# Mutations of a minibinder against a YgjP-like metallopeptidase domain

The starting binder covered a largely hydrophobic, helical surface near the N-terminus of its target, a YgjP-like metallopeptidase domain-containing protein from a Deltaproteobacteria bacterium. The 80-residue minibinder met this surface mainly through its β-strands. All structures and outcomes described here were computed, and none was measured.

Target sequence: MRVAVPLGVSFDAAEKIAAEKASWISRHLEKIKAEEQKVRTLPGSVHVNRAKARKKLVRRLDELAVKYGFSYNRVFVRNQKTRWGSCSVKNNINLNVNLVNLPGELLDYVILHELMHTRIRNHGKIFWKELDLLMGDARQLDKELNRYEILPC

Starting binder sequence: SFSFYFVVKFSSSASPPGFGILYPLNGRVYLLTEKGRIFIFPYDESLSEEENLEKAVERIREVMKEKGIKIDEIVFIRLN

The predicted pose of the binder on its target:
């Protein structure tokens, strides 16, 4: 079945590759569909791995905090629609559970962004300068993050 | 809902063409390649399937550009 709209002969070449990779396609489609079915059969939750996601996020938070010398009070992993993370005035770190689905560099960016708020409570020039020292171009990472919408599990 | 696609990425600077499966899971669109699964973008139910595919093209081109690979064409073959 032809659905996507290529121009010229590239579609014929792509179909040849699809035929060559038919076993790979079939094998992975079955795995994907099985994973999708498991998610759909869980009552009241779409994220079957929340406990695993929390463990991963808390571990990464602690790794980065140790690496860069941050301290924080408590961490909460939440399933929110509007925010990737936050830091309270008491230095409680809130992380969105859906961070686990981001590329690793963006996940690290969100975590370091919130950890930096334990030192600098605004988004002025100093905040960005300090975050750049840890990550390089933090403003570019923030811009890239805006391409991702948060989808509650 | 968003369909499953076999994806082939053609580039004059990379041979053979890259390939993968583009698919939705939990409101997100992923590209599974031989090297792993990549999150592409959150599926936008307010857009047509064609418009969501256009977003996938833009994102895939950006990812490959970061690797120094200019994509000439991306072909989607519907699987379901």
């Amino acid at each position: 079945m032809r659905v996507a709209v290529p121009l010229g002969v590239s579609f014929d070449a792509a179909e040849k590759i699809a035929a060559e990779k038919a076993s790979w396609i079939s094998r992975h489609l079955e795995k994907i569909k099985a994973e999708e079915q498991k998610v759909r059969t869980l009552p009241g939750s779409v994220h079957v791995n929340r406990a695993k996601a929390r463990k991963k996020l808390v571990r990464r938070l602690d790794e980065l905090a140790v690496k860069y010398g941050f301290s924080y009070n408590r961490v909460f992993v939440r399933n929110q629609k509007t925010r990737w993370g936050s830091c309270s005035v008491k230095n409680n770190i809130n992380l969105n559970v859906n961070l686990v689905n981001l590329p690793g560099e963006l996940l690290d960016y969100v975590i370091l962004h919130e950890l930096m708020h334990t030192r600098i409570r605004n988004h002025g020039k100093i905040f960005w300068k300090e975050l750049d020292l840890l990550m390089g171009d933090a403003r570019q990472l923030d811009k890239e993050l805006n391409r991702y919408e948060i989808l509650p599990c | 809902s968003f369909s499953f696609y076999f994806v082939v990425k053609f580039s004059s600077s990379a041979s053979p063409p890259g390939f993968g499966i583009l698919y939705p899971l939990n409101g997100r669109v992923y590209l599974l390649t031989e090297k792993g699964r990549i999150f592409i973008f959150p599926y936008d139910e307010s857009l047509s399937e064609e418009e969501n595919l256009e977003k996938a093209v833009e994102r895939i081109r950006e990812v490959m550009k970061e690797k120094g690979i200019k994509i000439d064409e991306i072909v989607f073959i519907r699987l379901n």

## 1. Mutant I21W

Binder Ile21, in strand 2, lay against target Trp24, Ile25 and Leu29. Computed binding for I21W was far weaker than for the starting design, which was retained. The mutant could not be placed reliably on the target, probably because an indole was too large for this hydrophobic site.

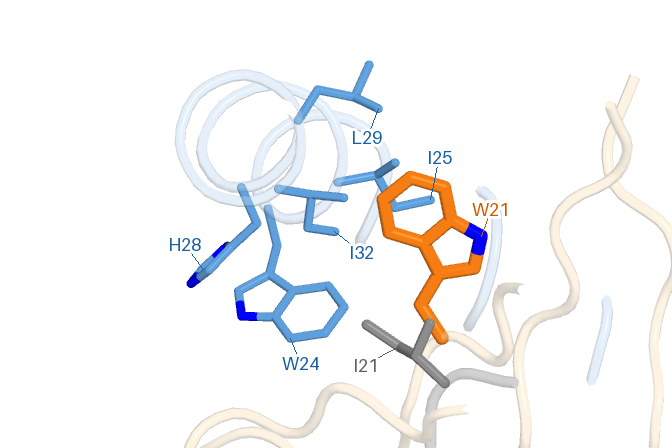
I21W, with the old side chain in gray, the new one in orange, and target Trp24, Ile25, His28, Leu29 and Ile32 in blue. The close-ups each come from a single predicted structure, whose polar contacts are dashed; only those that persist from model to model count as bonds in the text.

## 2. Mutant F39W

Binder Phe39, in strand 4, had no consistent target contact. The F39W mutant was expected to bind on par with the starting design and was not kept. Tryptophan also lacked a stable partner, which likely explained the indifference.

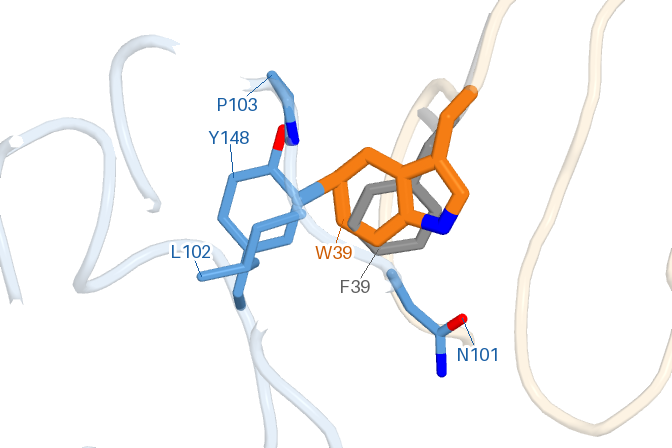
F39W, shown with target Asn101, Leu102, Pro103 and Tyr148.

## 3. Mutant F19L/L25Q/R28L/R59M

In binder strand 2, Phe19 contacted target Lys21 and Trp24, and Leu25 contacted target Glu35 and Glu36. Arg28 (strand 3) grazed target Leu151, while Arg59 (helix 1) had no regular partner. Applying these mutations was predicted to lower binding sharply, and they were discarded. No dependable complex emerged, and no single mutation could be blamed.

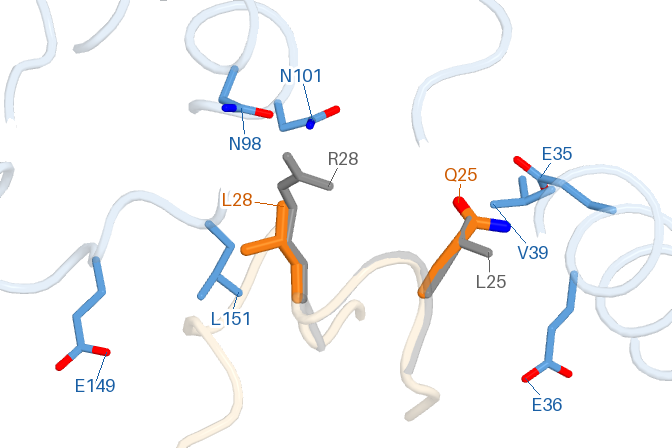
R28L and L25Q overlaid on the earlier complex, with target Glu35, Glu36 and Leu151.

## 4. Mutant P17M/F19W/Y23F/L25K

Binder loop residue Pro17 touched target Ile17. Along strand 2, Phe19 met target Lys21 and Trp24, Tyr23 met Ile32, and Leu25 met Glu35 and Glu36. With these mutations in place, modelled binding was far weaker, so the starting design stood. The mutant's placement was uncertain; reshaping so many contacting side chains may have spoiled the fit.

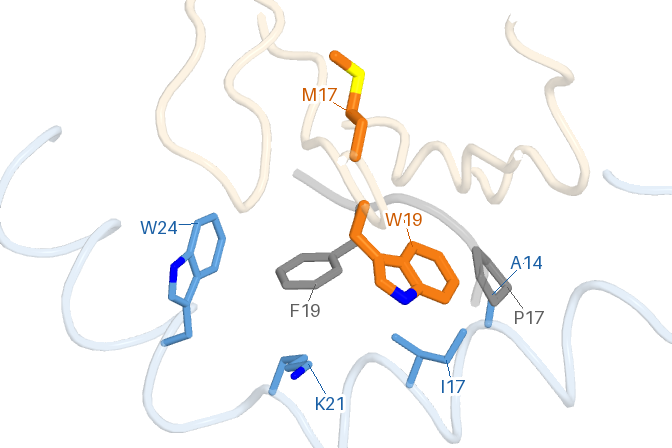
F19W and P17M overlaid on the earlier complex, with target Ile17, Lys21 and Trp24.

## 5. Mutant E66R

Binder Glu66, in helix 1, made no lasting target contact. The prediction for E66R was enhanced binding, making it the best design so far.

Arg66 only brushed target Lys81, Ile150 and Pro152, but the binder shifted. Its Arg28 hydrogen-bonded to target Asn101, and its Arg37 traded a salt bridge with target Glu35 for a hydrogen bond to the Asn146 backbone and contact with Glu149. Binder Glu34 left target Trp24. The charge reversal probably acted indirectly, by favoring this arrangement.

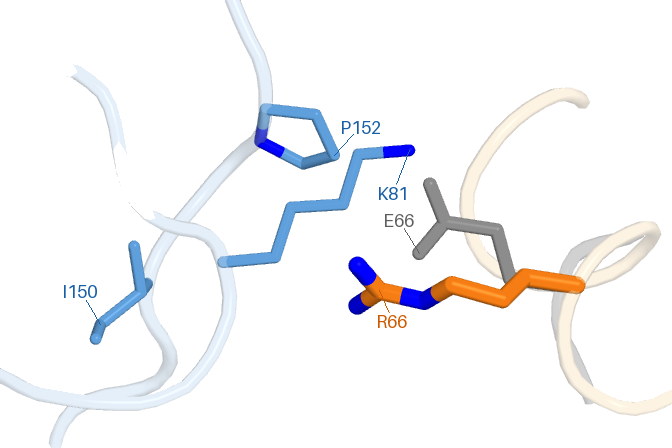
E66R, with the old binder overlaid on the new complex and target Lys81, Ile150 and Pro152 drawn.

## 6. Mutant G27E/R37K

Binder loop residue Gly27 skimmed target Val46, while Arg37 (strand 4) bonded to the target's Asn146 backbone and formed a salt bridge with Glu149. Together, the mutations increased predicted affinity and were carried forward. Glu27 hydrogen-bonded to the target's Gly44 backbone. Lys37 kept the Asn146 bond and lay against target Arg147 and Glu149 without the salt bridge. Anchoring the loop may have helped, although neither mutation was tested alone.

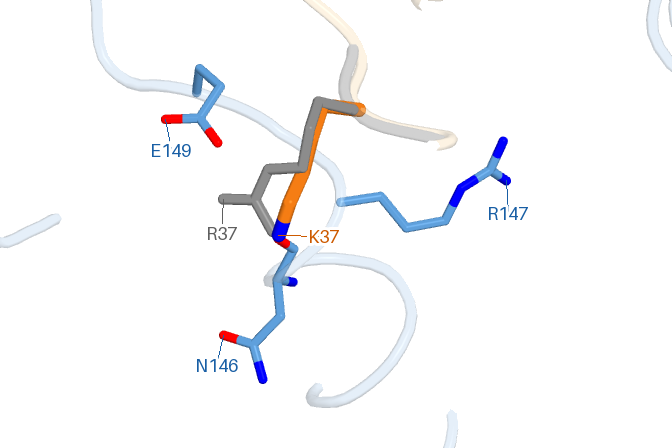
R37K, shown with target Asn146, Arg147 and Glu149.

## 7. Mutant Y23R/R28M

Binder Tyr23 rested on target Ile32, while binder Arg28 contacted target Thr41 and Asn101 and hydrogen-bonded to the Val100 backbone. Computed binding was much weaker than for the best design so far, and the pair was dropped. No reliable binding mode was found. Placing a charge beside Ile32 or removing the arginine's hydrogen bond could each have contributed.

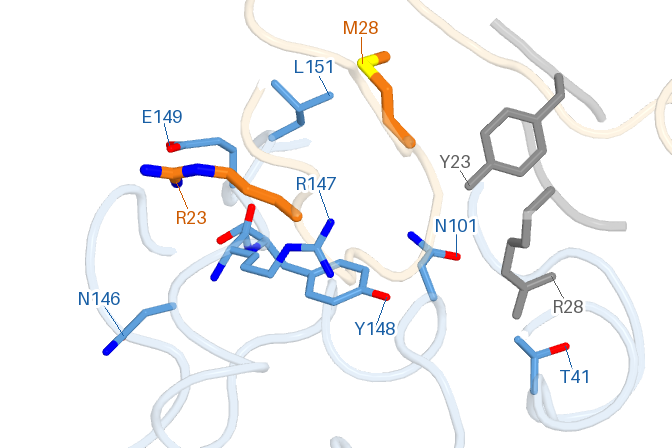
R28M and Y23R overlaid on the earlier complex, with target Thr41, Asn101 and Tyr148.

## 8. Mutant E27L/I38L

Binder Glu27 hydrogen-bonded to target Gly44. Ile38, in binder strand 4, paired backbone to backbone with target Arg147 and Glu149 and lay against Arg147 and Tyr148. This mutant was expected to bind far more weakly and was rejected. Leu27 still touched Gly44 but lost the hydrogen bond, whereas Leu38 kept the isoleucine's contacts. The contacts did not readily explain so large a drop.

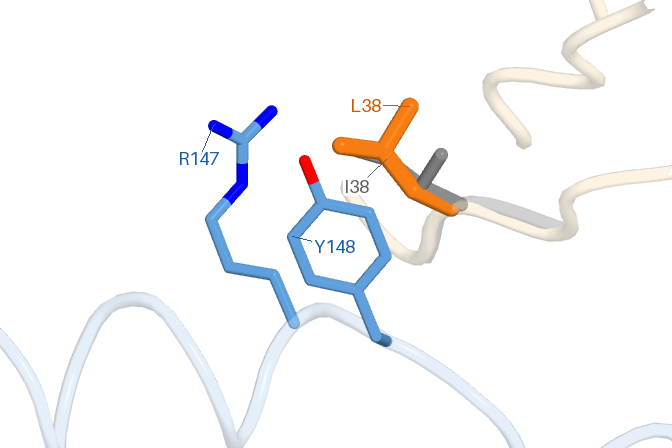
I38L, shown with target Arg147 and Tyr148.

## 9. Mutant L25R/Y43L

Binder Leu25 contacted target Glu36, and loop residue Tyr43 lightly touched target Ser45. When both mutations were applied, predicted binding stayed about level, and neither was kept. Arg25 formed a salt bridge with target Glu35 and bonded to the Ile32 backbone, while the Leu43 backbone bonded to target His47. These polar contacts may have only repaid the cost of displacing water.

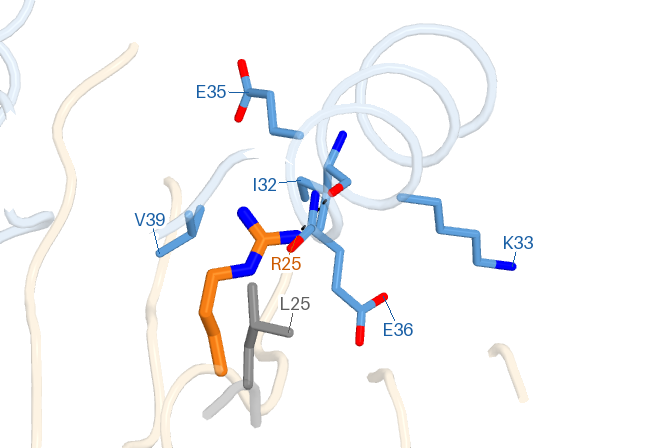
L25R, shown with target Ile32, Glu35, Glu36 and Val39.

## 10. Mutant F19L/E27R/R28L/I40L

Binder Phe19 contacted target Lys21 and Trp24, and binder Glu27 and Arg28 bonded to the target backbone at Gly44 and Val100, respectively. Ile40 (strand 4) sat against target Asn101, Leu102 and Tyr148. With these mutations in place, modelled binding was weaker, and they were set aside.

The binder moved, leaving Leu19 and Leu40 without stable contacts. Arg27 paired with target Glu144 but approached the like-charged Arg147, and Leu28 met target Pro103. Lost packing plausibly outweighed the new contacts.

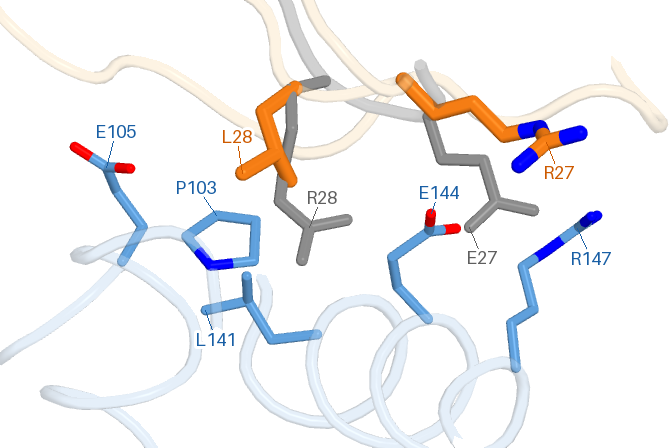
R28L and E27R, with the old binder overlaid on the new complex and target Pro103, Glu144 and Arg147 drawn.

## 11. Mutant L25Y/R28Y/I38L/I77T

Binder Leu25 touched target Glu36, Arg28 bonded to target Val100, and Ile38 paired with target Arg147 and Glu149. Ile77 (strand 5) covered target Ala14 and Glu15. The prediction was greatly reduced binding, and the mutant was discarded. Without a trustworthy complex, the cause remained unresolved.

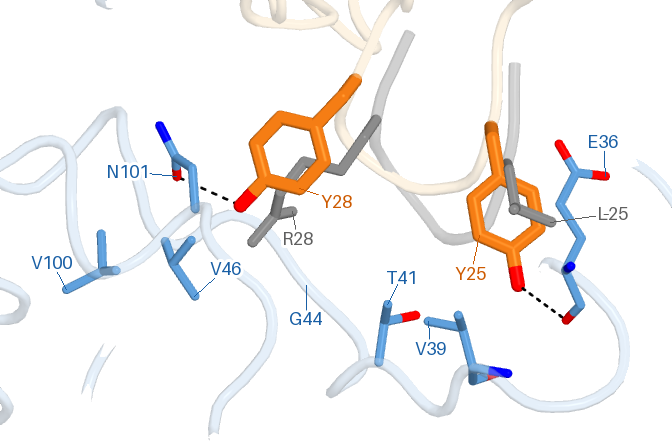
R28Y and L25Y, shown with target Glu36, Thr41, Val100 and Asn101.

## 12. Mutant F4V/F6L/F39W/F76L

Binder loop residue Phe4 contacted target Leu29, Ile32 and Lys33, and Phe6 (strand 1) contacted target Ile17, Ala18 and Ile25. Phe39 now lay on target Glu149 and Leu151, while Phe76 (strand 5) grazed target Phe11. These mutations increased the binder's predicted affinity, and all were carried forward.

Val4 retained target Leu29, Leu6 retained Ala18 and Ile25, and Leu76 brushed target Met1. Trp39 added a hydrogen bond to target Glu149, which also gained a salt bridge from binder Lys67. The smaller side chains may have seated better, and the indole had a partner it lacked before the binder shifted, but these contributions were not separated.

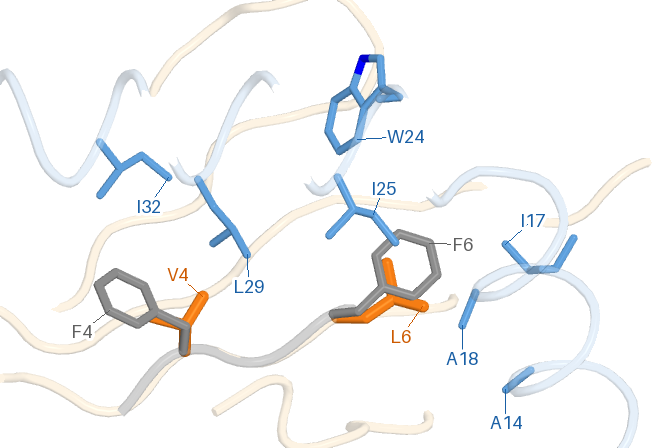
F6L and F4V, shown with target Ile17, Ala18, Ile25, Leu29 and Ile32.

## 13. Mutant I21L/G36L/E45R/L79E

Binder Ile21 contacted target Trp24, Leu29 and Ile32, and Gly36 (strand 4) skimmed target Arg147. In the binder's loops, Glu45 had no regular partner and Leu79 touched target Ile25. Computed binding was far weaker, and the mutations were dropped. Leu36 gained contacts with target His28 and Arg147, but Leu21 lost Ile32 and Glu79 disengaged. Poorer coverage of the hydrophobic helix was a likely cause.

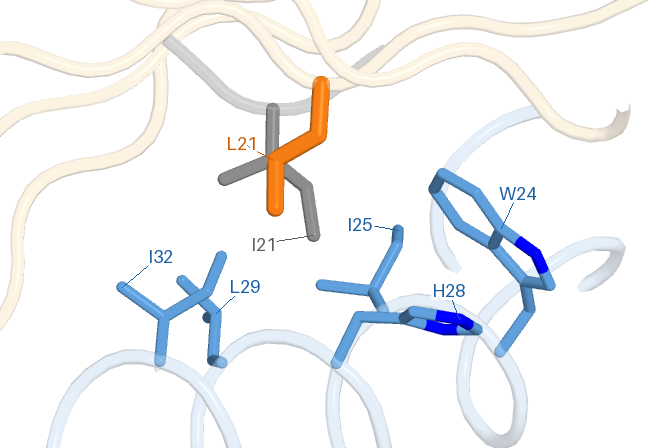
I21L, shown with target Trp24, His28, Leu29 and Ile32.

## 14. Mutant L79F

Binder Leu79 rested on target Ile25. The L79F mutant was expected to bind more weakly than the best design so far and was not kept. Phe79 still touched Ile25, so the contacts offered no clear explanation; a rigid ring may have fitted less well than leucine.

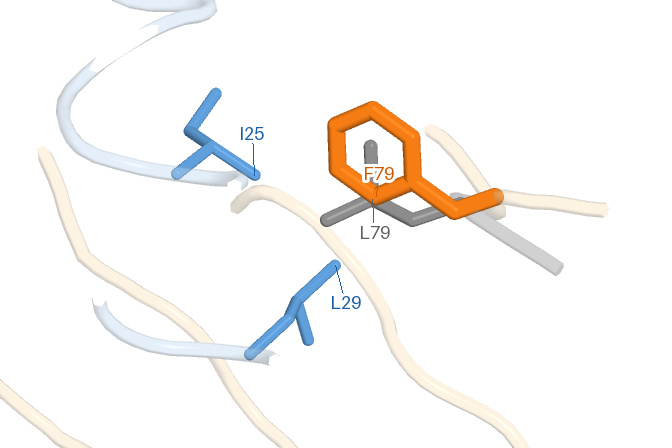
L79F, shown with target Ile25 and Leu29.

## 15. Mutant F19I

Binder Phe19 contacted target Ile17, Lys21 and Trp24. When F19I was applied, predicted binding stayed roughly flat, and phenylalanine was retained. Ile19 kept Lys21 and Trp24, while binder Phe10 picked up target Ile17, possibly compensating for the smaller side chain.

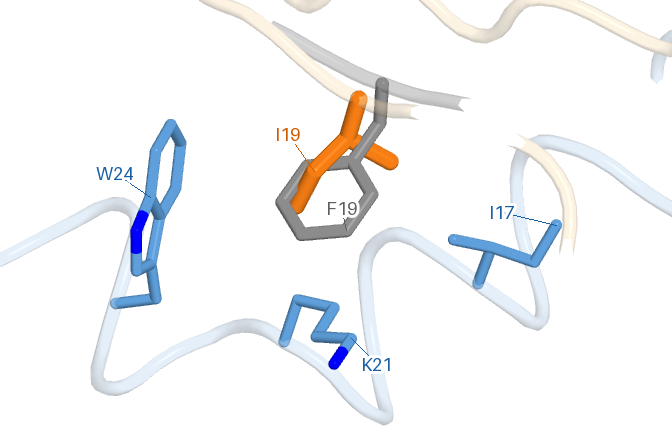
F19I, shown with target Ile17, Lys21 and Trp24.

## 16. Mutant Y23W/E27K

Binder Tyr23 lay on target Ile32, and Glu27 now bonded to the target's Ser45 backbone. With both mutations in place, modelled binding was about the same, and neither was adopted. Trp23 preserved the Ile32 contact, while Lys27 only grazed target Gly44 and Val46. New hydrogen bonds from binder Asn26 and Arg28 to the same target loop may have offset the lost one.

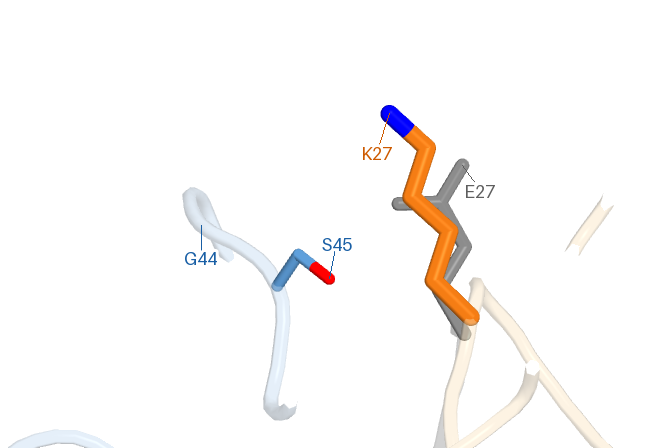
E27K, shown with target Gly44 and Ser45.

## 17. Mutant V8I/F19L/F41V/E73D

Binder Val8 (strand 1) contacted target Ala14 and Ile17, and Phe19 contacted target Ile17, Lys21 and Trp24. Phe41 (strand 4) covered target Leu151, while Glu73 (strand 5) brushed target Val5 to Leu7 and Ser10. The prediction was reduced binding, and the mutant was rejected. Ile8 kept its partners, Leu19 lost Ile17, Val41 disengaged, and Asp73 grazed only Ser10. Reduced hydrophobic contact may have been responsible.

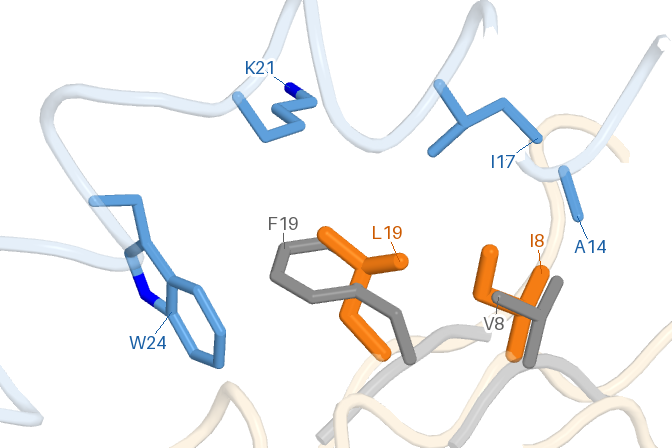
F19L and V8I, shown with target Ala14, Ile17, Lys21 and Trp24.

## Final design and target preferences

The best design overall was mutant 12, carrying F4V, F6L, G27E, R37K, F39W, E66R and F76L. It was predicted to bind far better than the starting design, with a confidently modelled interface.

Final binder sequence: SFSVYLVVKFSSSASPPGFGILYPLNERVYLLTEKGKIWIFPYDESLSEEENLEKAVERIREVMKRKGIKIDEIVLIRLN

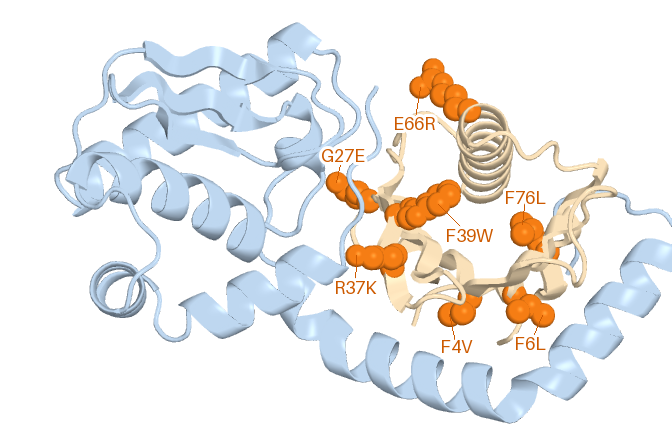
The final complex, with the target in pale blue, the binder in pale orange, and side chains that differ from the start as orange spheres.

The predictions favored a binder that covered two target regions. The helical face from Ser10 to Ile32 took hydrophobic side chains at binder positions 4, 6, 8, 10, 19, 21, 23, 75, 77 and 79. Isoleucine was favored over tryptophan at 21, and leucine over phenylalanine at 79. Position 19 tolerated isoleucine, and combined mutants accommodated smaller aliphatic residues at 4 and 6 and another aromatic at 23.

The target's Asn146 to Pro152 segment favored backbone pairing with binder strand 4 at Ile38, flanked by Lys37 and the large hydrophobic Trp39, Ile40 and Phe41. Arginine rather than glutamate at binder position 66 promoted engagement of this segment, while polar residues at 26 to 28 supplied hydrogen bonds to the target backbone nearby.

The predictions argued against extra bulk at binder positions 21 and 79. Less certainly, because these mutations never occurred alone, they also disfavored charge at 23 or 79, leucine at 38, and replacing Arg28. Added salt bridges did not reliably improve predicted binding.